# Fitting a minibinder around the tryptophans of an acetyltransferase

A tryptophan stood out from a helix at this binding site, offering a broad aromatic face and a ring NH that can donate a hydrogen bond. It belonged to the target, the (SSU ribosomal protein S18P)-alanine acetyltransferase from Frankiaceae, and its partner was a 65-residue minibinder. All structures and binding effects described here were computed, and none was measured.

Target sequence: MAAVSHPSGNRPAEQVELLPMRWWHLAGIASLERRVFDLDPWSAELFWSELAQGESRNYLVAMSAGSIVGYSGLALQGDESYIQTIGVVPEMRGRHVGTRLMLAQLREARRRGARSCGLEVRTDNHPARALYARLGFVDLGVRRGYYQPSGGDAYVMRARPIDTVGYGALLDQTAAAIDRDARAAS

Starting binder sequence: MKVKDLKKLGYKLVFKIEVKGKYLMHFEDPNGEPVPIISSDEDSFDIKDILDNEEFEEDLKRLFQ

Predicted complex (target, then binder):
């Protein structure tokens, strides 16, 4: 879960590259999980099992200067898709890494014919919820006690339809806006 | 072959997890390249258990089915 925060410093934004997640990334991800999701981290076994799912999944890492700085996973079932996880290391928050991961996953979901994308997000993660709202996700409900063992609540959110020309334009406009913002901060 | 012998050859054990009665091991060779091993024993393995990426990914799929 990416947190959106005020950009730090006036240095040029570091280049972030998105790559397919491979098995050799998992040791690094396992070591980062508590820093990214301090209350509700995934187990290493869960990541291994997700990579084993093959075509029904799309897992990405975000790389900066040779280090993993974020990751996300998409699941596909029929014409529906779901963001299984999305996280950004604390030192890279507020630099659009979570937005870039979301854009890549939504474009992939569209390429594979998905008509919707769903996710769960902690009710107290206001920056993430704002990002998802800008990407057309709307609240469908609350699942109380969804996050264990912490007991935190989740909003269930969904973007639908995502397969329209208009939605594609929204994604392109979002990408252009964060590219422009990154250049202005450099 | 023993895991300790691989370490003497300059390999590093980066990560190990037990899943469904097997040990999934991620080594780095002396050049830093990833080497995957699946073994029933956490301290030893047969040379044929060193897999290339395609073999490893296929065995991983079978393990979780």
């Amino acid at each position: 879960m990416a947190a959106v925060s005020h950009p730090s410093g006036n240095r040029p934004a570091e280049q972030v590259e998105l790559l397919p997640m491979r098995w050799w990334h998992l040791a690094g991800i396992a070591s980062l999980e508590r820093r990214v999701f301090d209350l509700d981290p995934w187990s290493a076994e869960l990541f291994w099992s997700e990579l084993a799912q093959g075509e029904s999944r799309n897992y990405l890492v975000a790389m900066s200067a040779g280090s993993i700085v974020g990751y996300s996973g998409l699941a596909l079932q029929g014409d529906e898709s779901y963001i299984q996880t999305i996280g950004v290391v604390p030192e890279m928050r507020g630099r659009h890494v979570g937005t870039r991961l979301m854009l890549a996953q939504l474009r992939e979901a569209r390429r594979r014919g998905a008509r919707s994308c769903g996710l769960e997000v902690r009710t107290d993660n206001h920056p993430a919820r704002a990002l998802y709202a800008r990407l057309g996700f709307v609240d469908l409900g609350v699942r109380r006690g969804y996050y264990q063992p912490s007991g935190g609540d989740a909003y269930v959110m969904r973007a639908r339809p995502i397969d329209t020309v208009g939605y594609g334009a929204l994604l392109d406009q979002t990408a252009a806006a964060i590219d422009r913002d990154a250049r202005a901060a450099s | 072959m023993k895991v300790k012998d691989l370490k003497k050859l300059g390999y590093k054990l980066v990560f190990k997890i037990e899943v469904k009665g097997k040990y999934l091991m991620h080594f780095e060779d002396p050049n830093g390249e990833p080497v995957p091993i699946i073994s029933s024993d956490e301290d030893s393995f047969d040379i044929k258990d060193i897999l290339d990426n395609e073999e490893f990914e296929e065995d991983l799929k079978r393990l979780f089915q």

That tryptophan was W48, flanked on the target by A44, E45, S49 and A52. Another helical stretch supplied W23, W24, A27 and A30, with R22 in the adjoining loop.

The binder approached W48 with F15 and I17 from its first strand, L24 from its second strand, and F56, L60 and F64 from its second helix. Around the target's W23 it placed H26, P34, P36, N53 and F56. Each design below was built on the reference, meaning the best design up to that point, and compared with it.

## Design 1: K4E/N53D

For the K4E/N53D variant, the predicted strength of binding stayed about the same. Position 4, in the binder's first helix, had no lasting contact with the target as lysine or glutamate. Position 53, in the second helix, hydrogen-bonded to the target's W23 as either asparagine or aspartate, both of which offer an acceptor oxygen. Neither substitution was kept.

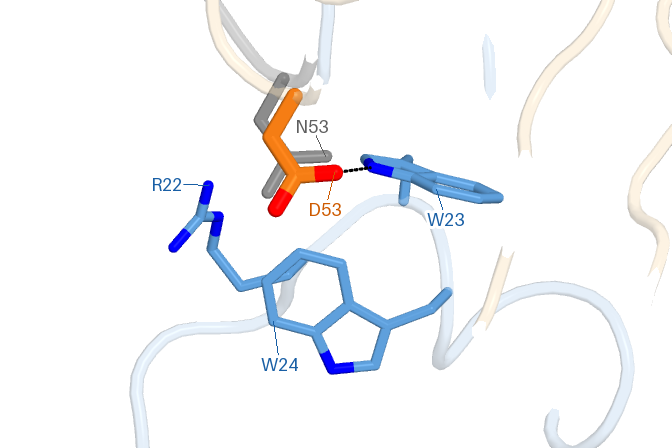
N53D beside the target's R22, W23 and W24, with the old side chain in gray, the new one in orange and target residues in blue. Throughout, dashed lines are the polar contacts of just the one model drawn; the text goes by what most predictions agree on, which may be fewer bonds.

## Design 2: P34V/L60I

The P34V/L60I variant was predicted to bind far less tightly than the reference. P34, on the binder's third strand, had rested against the target's W23 and W24, while the helical L60 had met W48 and A52. The variant had no reliable bound structure. Proline rings stack well on tryptophan and isoleucine branches closer to the backbone than leucine, so either swap may have spoiled the fit.

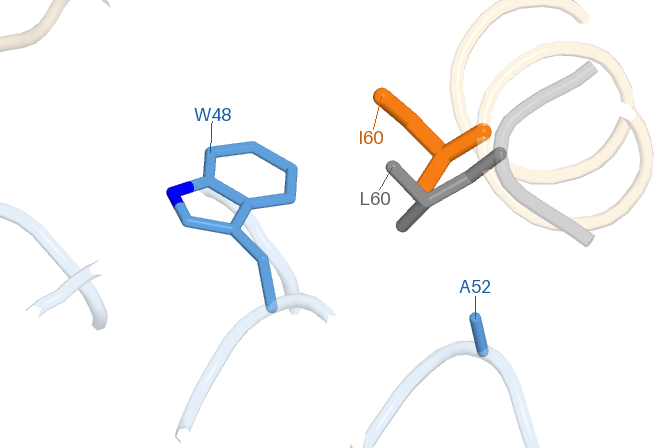
L60I with the target's W48 and A52.

## Design 3: P34L/N53R

With P34L/N53R, computed affinity was much lower, and the binder could not be placed with confidence. Leucine removed the proline ring from the target's W23 and W24. Arginine could not accept the hydrogen bond that N53 had made with W23, and it would bring positive charge near the target's R22. Either could explain the loss.

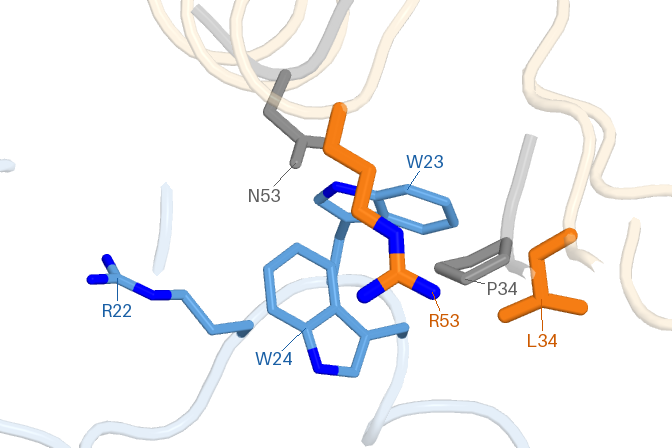
N53R and P34L with the target's R22, W23 and W24.

## Design 4: L24I/N53D

With L24I/N53D, the binder was expected to bind more tightly. Position 24 still lay against the target's W48, and position 53 kept its hydrogen bond to W23, so the contacts alone did not explain the gain. Isoleucine favors strands and may have supported W48 better. The neutral result for K4E/N53D hinted that L24I mattered, although it was never tested alone. Both substitutions entered the reference.

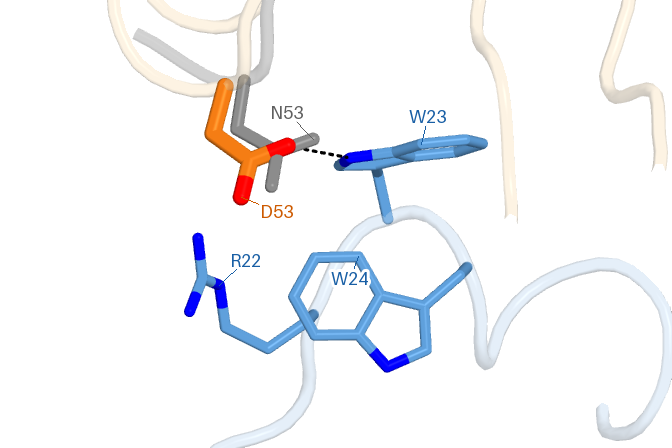
N53D with the target's R22, W23 and W24.

## Design 5: P36V/L60V

After P36V/L60V, modelled affinity worsened sharply and no dependable complex emerged. The binder's P36 had contacted the target's W23 from the third strand, and L60 had reached W48 and A52. Valine is shorter than leucine and less comfortable in a helix, which made position 60 a plausible culprit, but P36V could also have contributed.

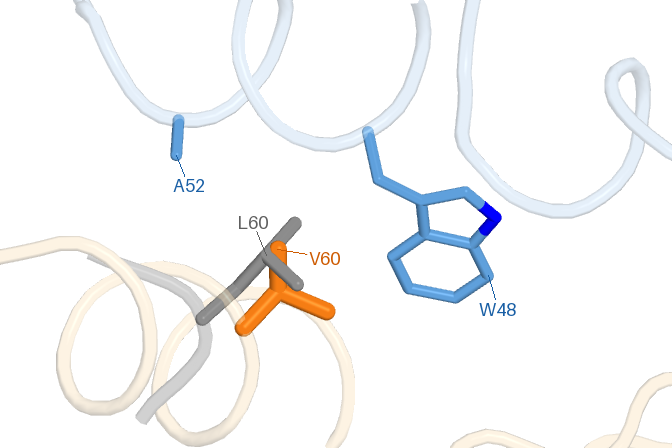
L60V with the target's W48 and A52.

## Design 6: I17D/P36G/F56M

For predicted binding, I17D/P36G/F56M was beneficial. The binder's I17 had packed against the target's A44, E45 and W48, whereas D17 hydrogen-bonded to W48. G36 only grazed W23. M56 stayed on W23 but gave up the phenylalanine's contact with W48, and the binder's L60 shifted from A52 to W23 while still touching W48.

A polar partner for the tryptophan may have been worth more than the lost packing, though the substitutions could not be credited separately. All three were carried forward.

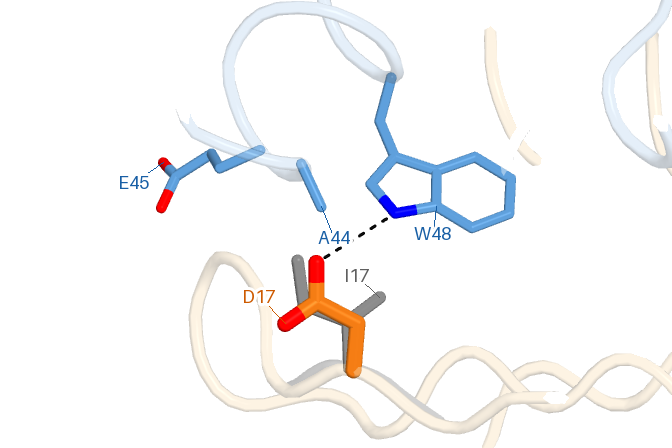
I17D with the target's A44, E45 and W48.

## Design 7: K61R/F64M

For the K61R/F64M variant, the computed strength of binding fell. Both positions lay late in the binder's second helix, and both kept their partners: R61 met the target's A52, and M64 met W48, S49 and A52. The contacts therefore gave no clear reason. A flexible methionine may simply have covered that surface less well than a flat ring.

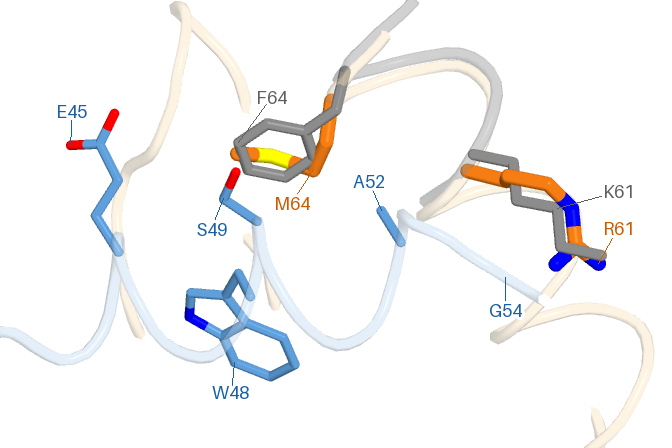
F64M and K61R with the target's E45, W48, S49, A52 and G54.

## Design 8: E57H/L60T/F64Y

The E57H/L60T/F64Y variant was expected to bind far more weakly than the reference, and its position on the target was uncertain. Histidine removed the charge behind E57's salt bridge to the target's R22. Threonine put a short polar group where L60 had touched W23 and W48, and tyrosine added a hydroxyl to the ring that had covered W48, S49 and A52. Any of these could have been costly.

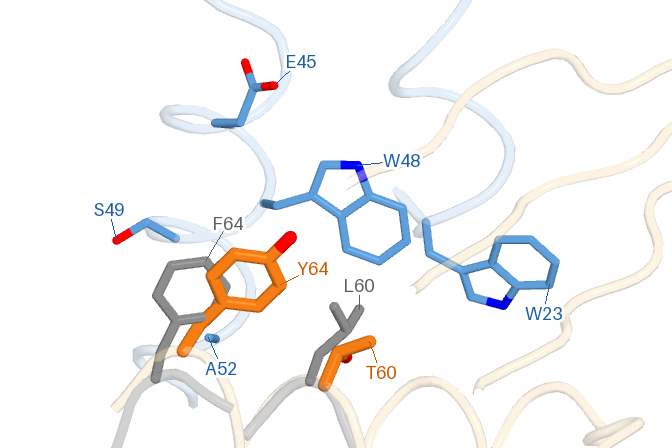
F64Y and L60T with the target's W23, E45, W48, S49 and A52.

## Design 9: F15G/M56L

Predicted affinity was far lower with F15G/M56L, which yielded no trustworthy binding mode. The binder's F15 had spanned the target's A27, A30 and W48, where small alanines leave room for a large ring. Glycine would leave that space empty and could loosen the strand. This seemed more disruptive than putting leucine in place of M56 against W23, but the effects were not separated.

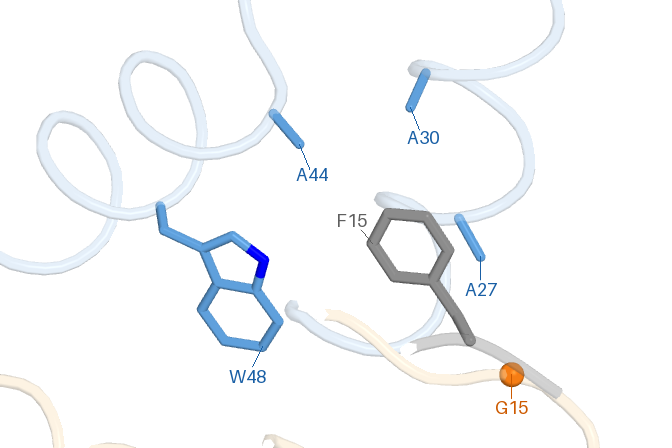
F15G with the target's A27, A30, A44 and W48.

## Design 10: F15Y/E57R/L60S

With F15Y/E57R/L60S, the binder was expected to bind much less tightly. It found no convincing placement, leaving only the old contacts as a guide. Tyrosine added a hydroxyl near the nonpolar A27 and A30 of the target, arginine put a like charge opposite R22, and serine removed the leucine's cover of W23 and W48. With so much changed, this said little about tyrosine itself.

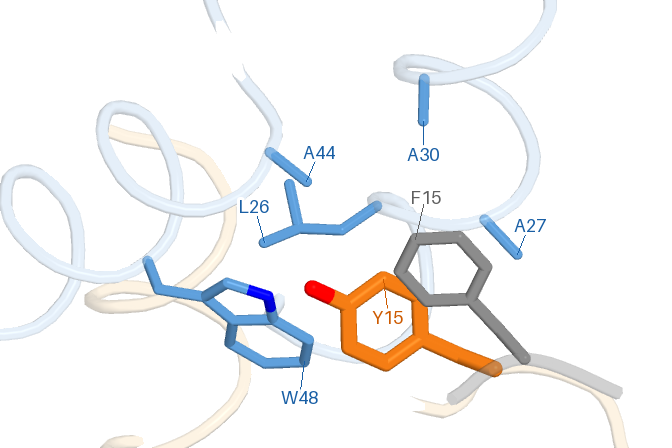
F15Y, laid onto the earlier design's pose, with the target's L26, A27, A30, A44 and W48.

## Design 11: D17S/V35P/K61E

Following D17S/V35P/K61E, computed affinity dropped steeply, and the bound arrangement was unresolved. The binder's D17 had hydrogen-bonded to the target's W48, V35 had brushed W23, and K61 had lain against A52. Serine can still form hydrogen bonds, whereas proline removes a backbone NH and may have distorted the third strand. The charge reversal at position 61 was another possible cause.

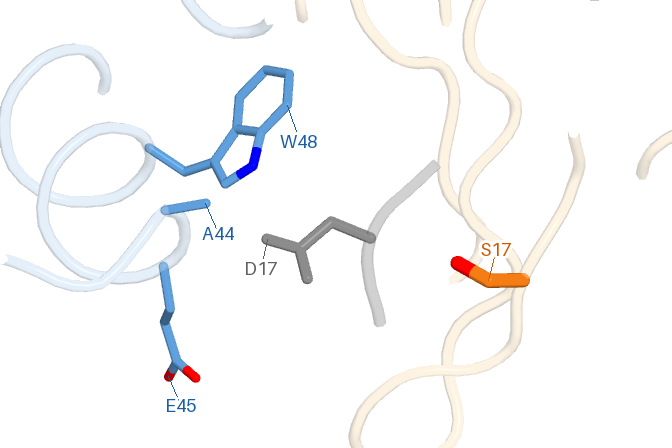
D17S, laid onto the earlier design's pose, with the target's A44, E45 and W48.

## Design 12: D17S/I47L

In the predictions, D17S/I47L was beneficial for binding. S17 kept the hydrogen bond to the target's W48 and also packed against it. Position 47, in a binder loop, had no persistent target contact before or after. Elsewhere, the binder's F15 gained the target's L26, and L60 lost W23.

A small, neutral serine may have sat closer to the ring while avoiding repulsion from the target's E45, although an indirect effect of I47L remained possible. The result also pointed to V35P or K61E as the problem in design 11. Both substitutions joined the reference.

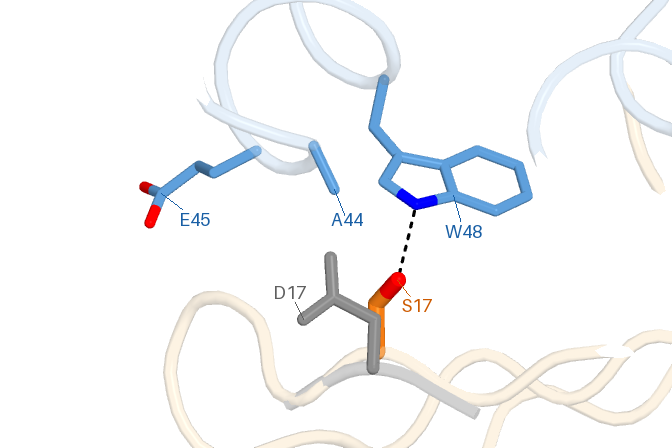
D17S with the target's A44, E45 and W48.

## Design 13: F15R/L60V

For the F15R/L60V variant, the predicted strength of binding shrank greatly. F15 had covered the target's L26, A27, A30 and W48, but R15 reached only A27. V60 still touched W48, while the binder's S17 lost both its hydrogen bond and its packing there. A charged chain was probably a poor filler for this nonpolar patch, though the shorter valine may have shared the blame.

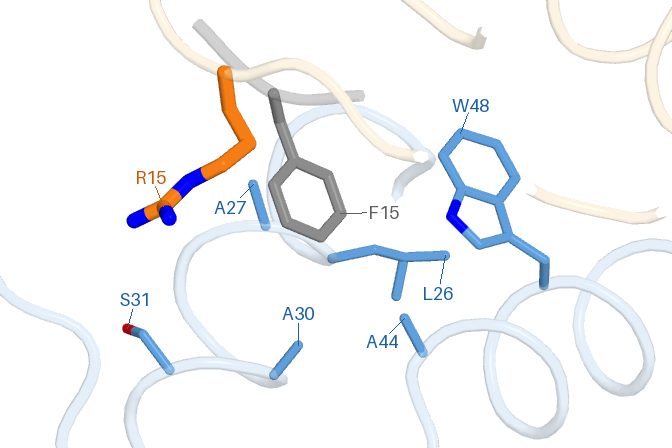
F15R with the target's L26, A27, A30, S31, A44 and W48.

## Design 14: V35L/M56W/F64G

The V35L/M56W/F64G variant was modelled as binding far less tightly than the reference. Position 35 still only skimmed the target's W23. W56 extended beyond W23 to the target's R22 and L51, the binder's own L51 gained W23, and L60 regained A52.

However, G64 lost the phenylalanine's hold on W48, S49 and A52. The binder's F15 also left L26 and W48, and S17 stopped packing on W48. New contacts around W23 apparently could not make up for uncovering W48.

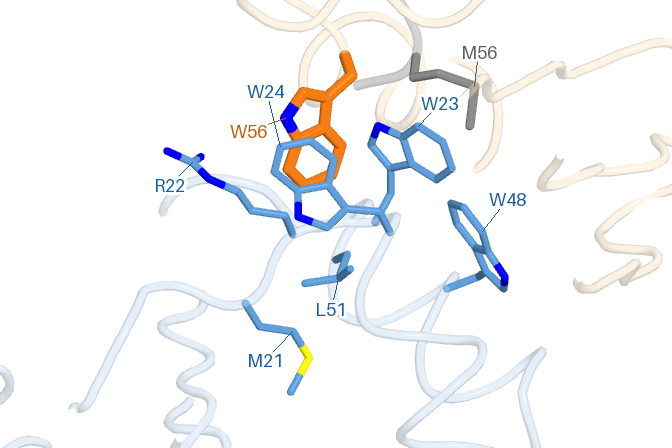
M56W with the target's M21, R22, W23, W24, W48 and L51.

## Design 15: E57D/K61I

Predicted affinity was much lower for E57D/K61I. The binder's E57 had formed a salt bridge with the target's R22, but D57 made no stable target contact. Position 61 remained at the fringe of A52 with either side chain. Aspartate has glutamate's charge but is one carbon shorter, so lost reach was the likeliest explanation, though K61I was not ruled out.

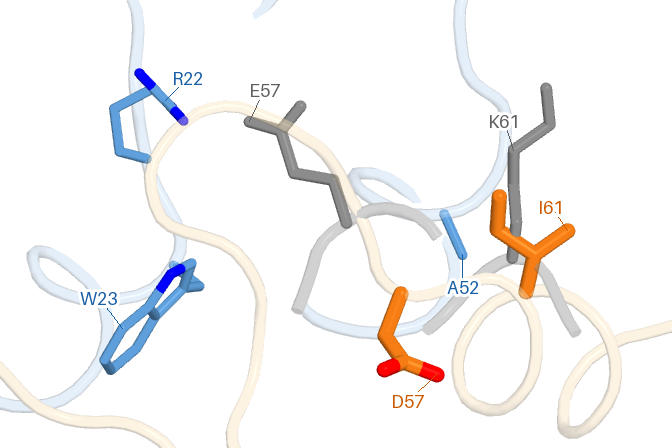
E57D and K61I with the target's R22, W23 and A52.

## The best design

Design 12 was the best overall, with a confidently modelled interface and far better predicted binding than the start. Relative to the starting binder it carried I17S/L24I/P36G/I47L/N53D/F56M.

Final binder sequence: MKVKDLKKLGYKLVFKSEVKGKYIMHFEDPNGEPVGIISSDEDSFDLKDILDDEEMEEDLKRLFQ

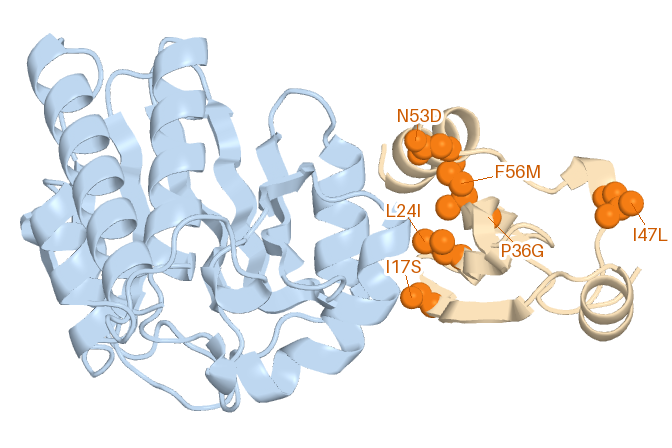
The final complex, with the target in pale blue, the binder in pale orange and side chains that differ from the start as orange spheres.

## What this target wants

The predictions favored surrounding the target's W48 with nonpolar side chains and a small hydrogen-bonding partner. On the binder, that meant phenylalanines at 15 and 64, isoleucine at 24, leucine at 60 and serine at 17. F15 also filled the space over the target's L26, A27 and A30.

Around the target's W23 and W24, the favored arrangement used the binder's H26 and P34, with M56 against W23. Acidic residues faced the target's R22: E57 supplied the longer reach, and D53 in the final model formed a salt bridge with R22, hydrogen-bonded to W23 and packed against W24.

Since substitutions always came in groups, the warnings remained inferences. The predictions argued against replacing either of those phenylalanines, exchanging P34 or L60 even for similar hydrophobic residues, shortening E57, or placing positive charge opposite the target's R22.